The target was a FAS1-like dehydratase domain-containing protein from unclassified Shimia.

Target sequence: MGIFDRTTKGQVTPAIEVTLERGALQFFAETIGETDPIYLNPKAAQAAGHPDILAPATYAVVVGTLADQQARRAGQPDILARINGDLRVLLHGTESYTYHGPMYANDTVQVENEITDFTDAKGGALEIAHITTRILHPTRGLLVEASRSLIHRLPEEDSP

Starting minibinder: MDEELFEDILERAVEIFKKYKKKYGKPSSKEVLFAELLFLFSELGIFDEEFRRVMREVFKEFQ

The predicted pose of the binder on its target:
């Protein structure tokens, strides 16, 4: 038997409000080697028609992580606690993104996580939690839907 | 942060990055690695300068 709490399948977490801080976006872009000024310089972004620096599309994963952090600080279980995830054996699996619109510095968004499924692989040696993160803007609607998997590598047991 | 714990986190972070780079290539491995380290640090309660220090060390491997 696996470690994940599979009774959580279908649960959607309460929305967590996250503000995209400009300094954090600049650090992210610098760290991943993004050099286009629209991600780094507010004036360059504004000259290009944006209200502030643009968040790269993959920043959606960071936004989801910040929401989990804020949930924990508010005394609520984050996604890992809800599914009974074990960080010591946890690996990230696949990710996919559906991008509906841009995110900018100083956007304040609502973040929801849905636990969509649990699956098994490698004859039960891996158990997989499937999670969809939705990032919603109050006036621009759904901006990003990020689907990801979290994997437990289970100890080898007797024959499955 | 405990020195032993920091070294464990850094070693795991480098291992995760190498695995993801081999499987997914660039640049998506940078973004995934960033998110994984942020996720890990959030779960361990590690913030601020230590987080930035680990990130700088790990991302030197992108040279």

All structures and binding effects here were computed, so they are informed guesses rather than measurements.

The first variant changed the binder's phenylalanines 34 and 39 to tyrosine, in a starting design whose placement was too uncertain to assign contacts. The pair was predicted to strengthen binding and became the parent sequence, the running best on which variants were built. Tyr34 lay against target Phe27, Phe28, Thr31 and Val62, while Tyr39 met Thr65, Arg72, Leu80 and Leu87 and hydrogen-bonded to Asp78. Tyrosine adds a hydroxyl to the ring, which may have helped settle the binder, though neither edit was tested alone.

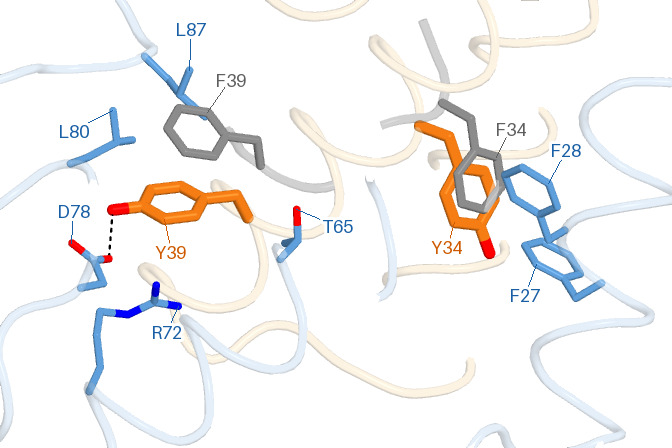
Phenylalanines 34 and 39 to tyrosine near target Phe27, Phe28 and Asp78, with old side chains gray, new ones orange and target residues blue. Here and below, any dashes link polar atoms that lie close in one sampled model; the text goes by what most predictions agree on, which may be fewer bonds.

Next came glutamate 43 to lysine and glutamine 63 to arginine. Glu43 had sat near the target's similarly charged Asp78, and Gln63 had grazed Thr31. Predicted binding was essentially unchanged. Arg63 hydrogen-bonded to the target's Glu30 backbone, but Lys43 lay against Arg72, perhaps trading one repulsion for another.

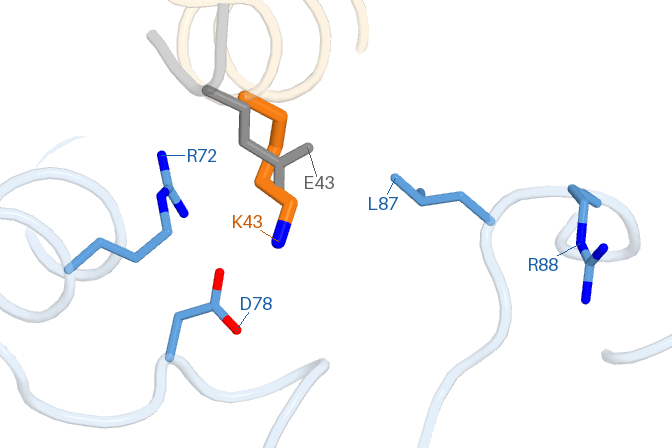
Glutamate 43 to lysine near target Arg72 and Asp78.

Serine 28 to tyrosine was paired with alanine 35 to leucine. Ser28 had brushed target Glu95, and Ala35 had rested on Val61 and Val62. The variant was expected neither to help nor to hurt. Tyr28 found no lasting partner, Leu35 met Thr58 and Val61, and the binder shifted, with gains and losses elsewhere apparently cancelling.

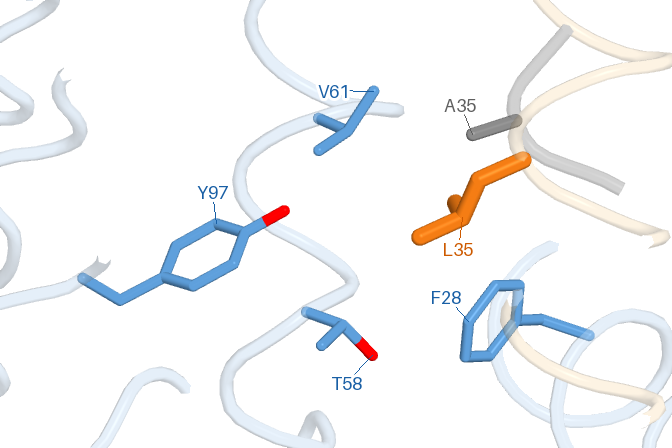
Alanine 35 to leucine near target Thr58 and Val61, with the old binder overlaid on the new pose.

Another variant changed glutamate 36 to phenylalanine and phenylalanine 59 to leucine. Glu36 had touched target Leu87 and hydrogen-bonded to His92, while Phe59 had leaned on Thr31. Together they were predicted to weaken binding. The binder's placement became uncertain, possibly through loss of the hydrogen bond, the ring's contact or both.

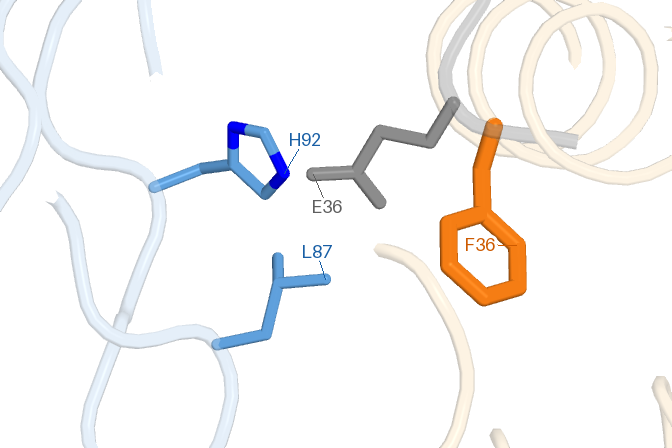
Glutamate 36 to phenylalanine beside target Leu87 and His92.

Lysine 19 to alanine and arginine 52 to proline replaced residues that lay on target Leu91 and Phe27, respectively. This was expected to hurt. No reliable pose emerged. Both edits removed long side chains, and proline, lacking a backbone NH, may also have disrupted the binder's third helix.

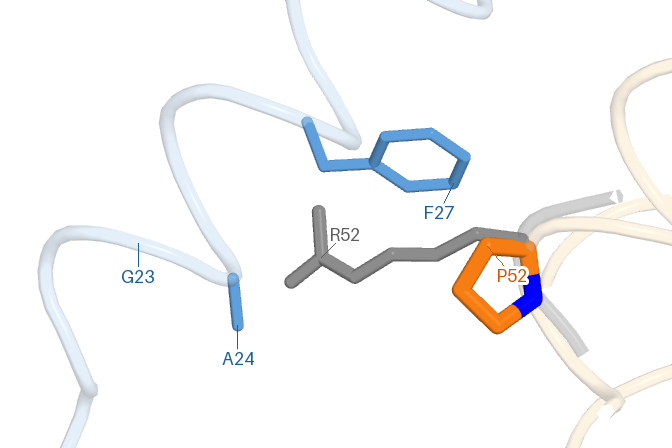
Arginine 52 to proline near target Phe27.

Tyrosine 20 to arginine, glutamate 36 to alanine and tyrosine 39 to phenylalanine came together. Tyr20 had skimmed target His92, Glu36 had hydrogen-bonded to it, and Tyr39 had bonded to Asp78. Binding was predicted to weaken. The model could no longer place the binder with confidence, plausibly because those hydrogen bonds were gone, though no single edit could be blamed.

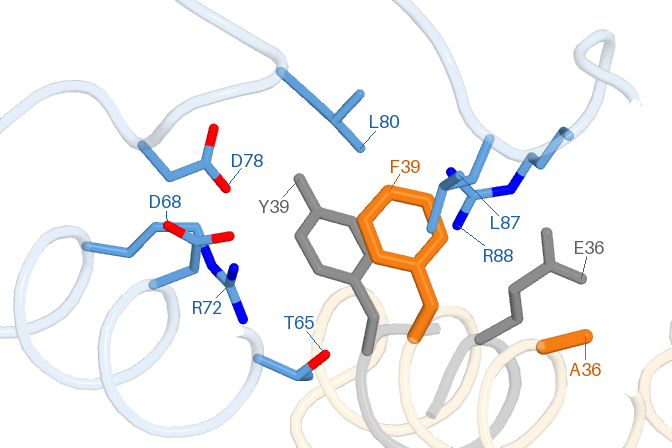
Tyrosine 39 to phenylalanine and glutamate 36 to alanine near target Asp78 and Leu87, overlaid on the earlier pose.

Lysine 30 to methionine altered a residue that touched target Ile32 and hydrogen-bonded to its backbone. The prediction stayed about level. Met30 made no consistent contact, suggesting that the lysine's bond had contributed little.

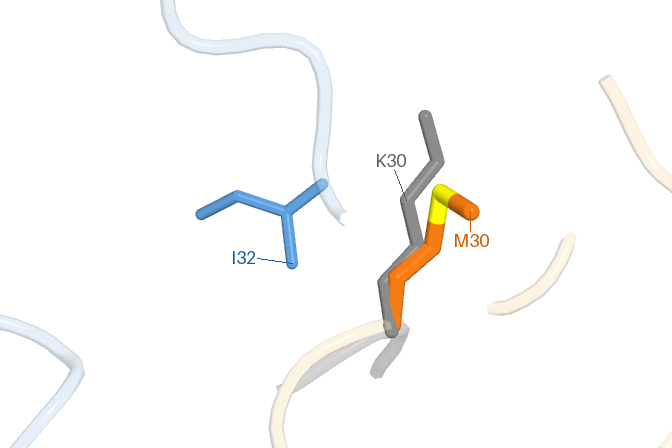
Lysine 30 to methionine beside target Ile32.

Serine 42, which touched target Gln69 and hydrogen-bonded to Arg72, was changed to asparagine. No real change in binding was predicted. Asn42 bonded to Gln69 instead, probably an even exchange.

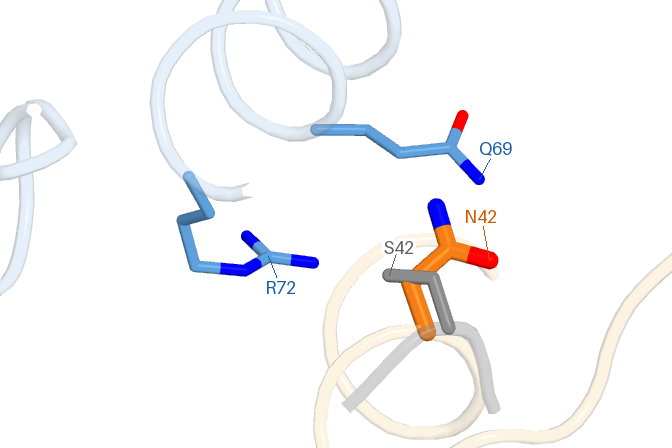
Serine 42 to asparagine near target Gln69 and Arg72.

Serine 42 to aspartate was then combined with tyrosine 20 to leucine, at the position skimming target His92. This was expected to make little difference. Leu20 still barely reached His92, while Asp42 stayed on Gln69 and formed salt bridges with Arg72 and Arg73. The contacts did not explain why such well-matched charges brought no gain.

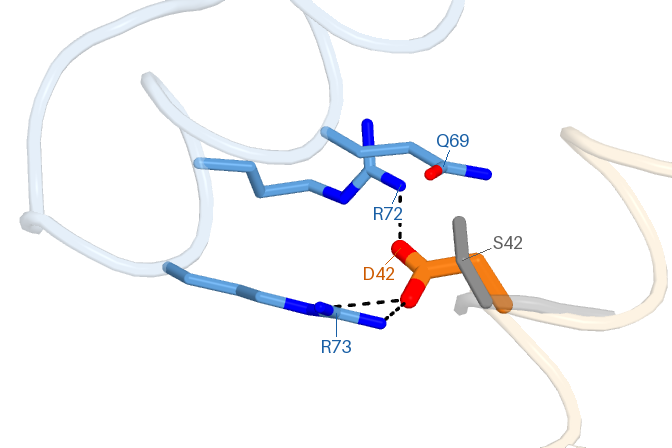
Serine 42 to aspartate near target Gln69, Arg72 and Arg73.

Tyrosine 34 to leucine replaced the ring nestled against target Phe27, Phe28, Thr31 and Val62. It was predicted to weaken binding severely. The binder lost any dependable pose. Leucine is hydrophobic too, so this patch probably needed tyrosine's broad, flat ring, and perhaps its hydroxyl.

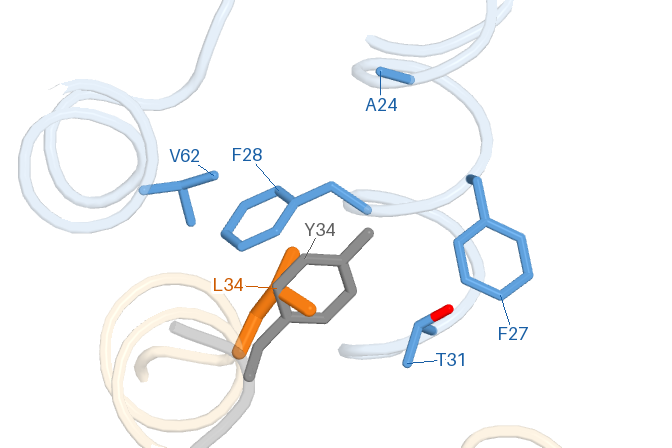
Tyrosine 34 to leucine near target Phe27, Phe28, Thr31 and Val62, overlaid on the earlier pose.

Glutamate 31 to aspartate accompanied phenylalanine 51 to tyrosine. Glu31 had contacted target Phe28 and Ile32 and hydrogen-bonded to Thr58, while Phe51 had grazed Phe27. The pair was expected to hurt. The pose became unreliable. Aspartate kept a charge by a largely nonpolar surface and favors helices less than glutamate, but the added hydroxyl at 51 could also have been responsible.

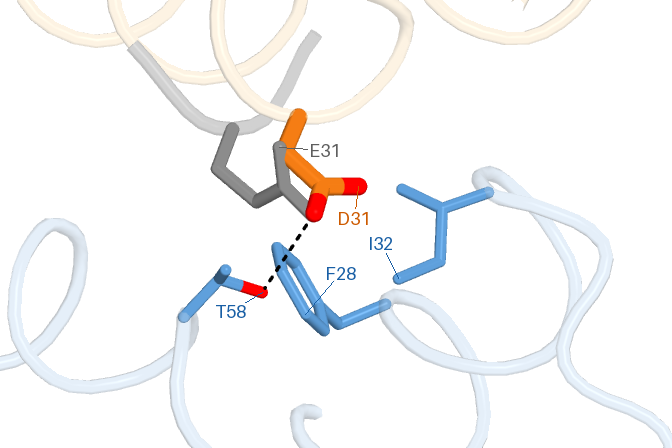
Glutamate 31 to aspartate near target Phe28, Ile32 and Thr58.

Tyrosine 24 to valine changed a loop residue that hydrogen-bonded to the target's His92 backbone. Predicted binding held steady. Val24 rested on Leu91, and this nonpolar contact may have offset the lost bond.

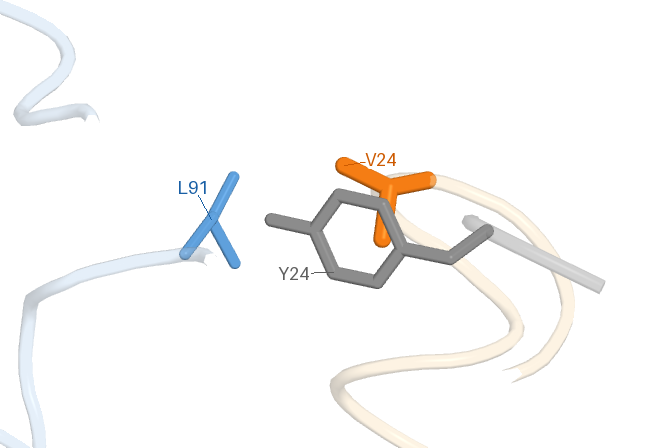
Tyrosine 24 to valine beside target Leu91, with the old binder overlaid on the new pose.

Glutamate 31 to alanine revisited the residue lying against target Phe28, Ile32 and Thr58. It was predicted to strengthen binding and became the parent sequence. Ala31 still touched Phe28 and Thr58, without the hydrogen bond. Burying a carboxylate there had probably cost more than the bond repaid, and alanine also suits a helix.

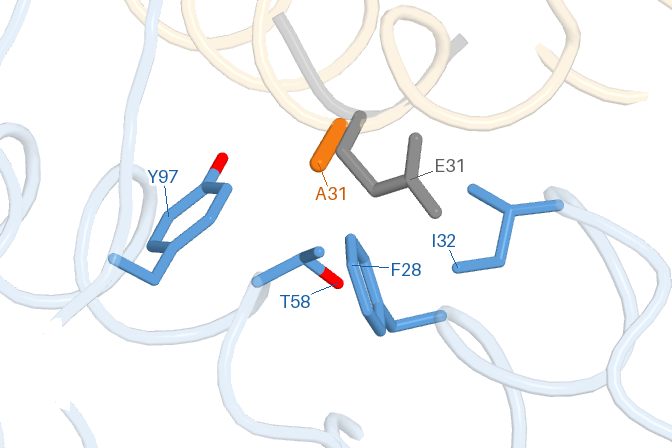
Glutamate 31 to alanine near target Phe28, Ile32 and Thr58.

The binder's proline 27, which had no regular target partner, was changed to lysine. This was expected to help, and it was carried forward. Lys27 lay against target Glu34 and formed a salt bridge with it. The gain may have come from reaching that loop, or from freeing the start of the binder's second helix from proline's rigidity.

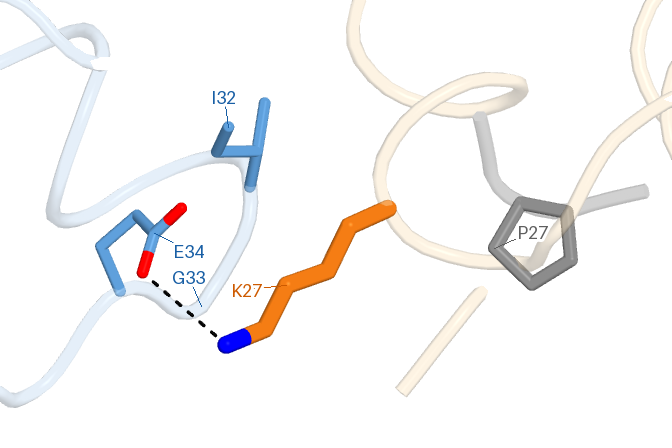
Proline 27 to lysine near target Gly33 and Glu34.

Lysine 30 to leucine was tried with serine 42 to aspartate. In this parent sequence, Lys30 touched target Ile32 and Ser42 touched Gln69. Binding was predicted to strengthen, and both edits were kept. Leu30 offered Ile32 a nonpolar partner, and Asp42 again bridged to Arg72 and Arg73, although binder Glu43 lost its own bridge to Arg72. Since the earlier Asp42 variant had been neutral, the benefit may have depended on Leu30 or on other differences between the sequences.

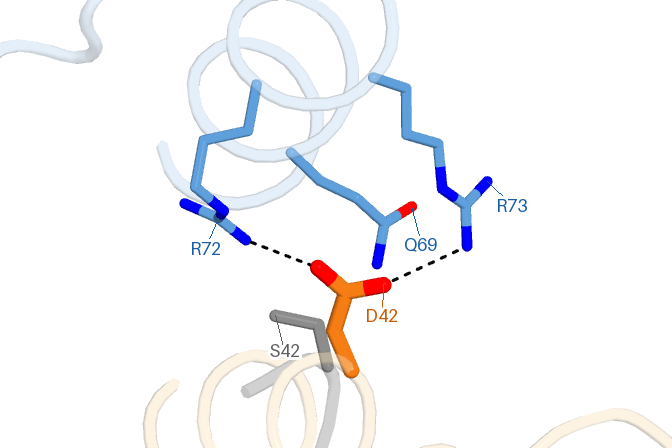
Serine 42 to aspartate beside target Gln69, Arg72 and Arg73.

Arginine 12 to phenylalanine, isoleucine 16 to glutamine and serine 28 to methionine followed. Of the old residues, only Ser28 had reached the target, just brushing Thr58. The trio was expected to help and became the parent sequence. Met28 settled on target Val61 and Tyr97, binder Val32 also met Val61, and positions 12 and 16 remained out of contact. Flexible methionine may have fitted where tyrosine had found no partner, but it was never tested alone.

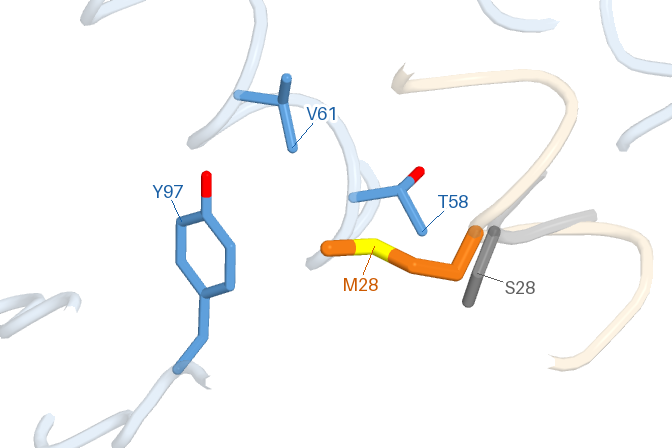
Serine 28 to methionine near target Val61 and Tyr97.

Alanine 13 to phenylalanine enlarged a residue with no persistent target contact. It was predicted to weaken binding. Phe13 only grazed target Leu87. Several binder residues gained contact with His92, but Tyr24 lost its bond to the Glu95 backbone and Val32 left Val61, suggesting that the added bulk nudged the binder into a poorer fit.

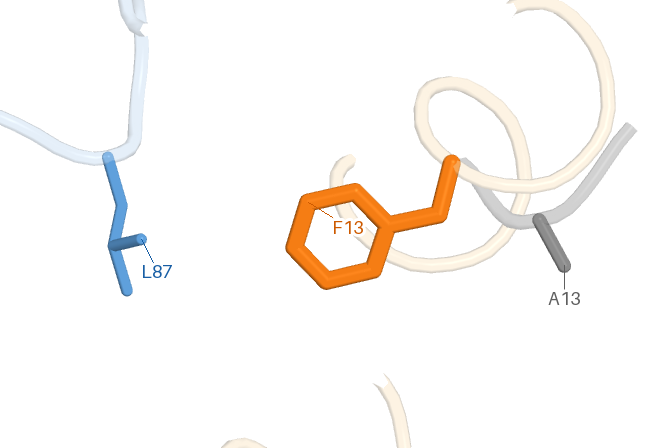
Alanine 13 to phenylalanine near target Leu87, with the old binder overlaid on the new pose.

Lysine 27 to isoleucine replaced a residue that hydrogen-bonded to the target's Gly33 backbone and salt-bridged to Glu34. Binding was expected to stay much the same, so lysine remained. Ile27 lay against Ile32 and Glu34, suggesting that nonpolar contact could substitute for the charge pair.

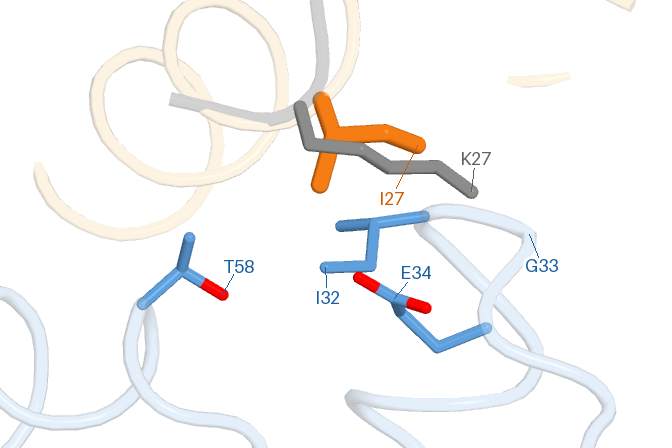
Lysine 27 to isoleucine near target Ile32, Gly33 and Glu34.

The best design was therefore the parent sequence carrying Phe12, Gln16, Lys27, Met28, Leu30, Ala31, Tyr34, Tyr39 and Asp42. It had a confidently modelled interface and was predicted to bind far more strongly than the start.

Final sequence: MDEELFEDILEFAVEQFKKYKKKYGKKMSLAVLYAELLYLFDELGIFDEEFRRVMREVFKEFQ

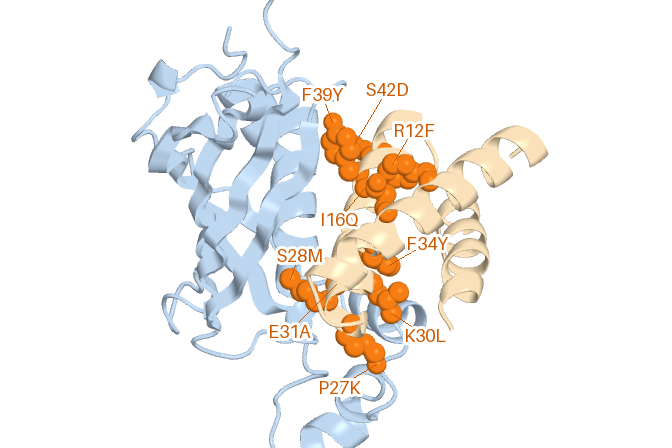
The final complex, with the target pale blue, the binder pale orange and side chains differing from the start as orange spheres.

The predictions favored a binder whose second helix presented a largely nonpolar face to the target. Binder Tyr34, against target Phe27, Phe28, Thr31 and Val62, was the clearest requirement, with a small, uncharged residue preferred at binder position 31. Binder Met28, Leu30, Val32, Ala35 and Leu38 extended that face across target Ile32, Val61, Val62, Thr65, Leu66 and Tyr97, while the third helix covered Phe27 and Thr31.

At the edges, the favored design placed Tyr39 against target Arg72 and Leu87, Asp42 and Glu43 by the target's arginines, and Lys27 by target Glu34. Binder positions 24, 27, 30 and 42 tolerated alternatives. The predictions argued against leucine at binder position 34, an acid at 31 and a bulky ring at 13. Less certainly, since these edits came in combinations, they also discouraged proline in the third helix and replacing Glu36, Tyr39 or Phe59.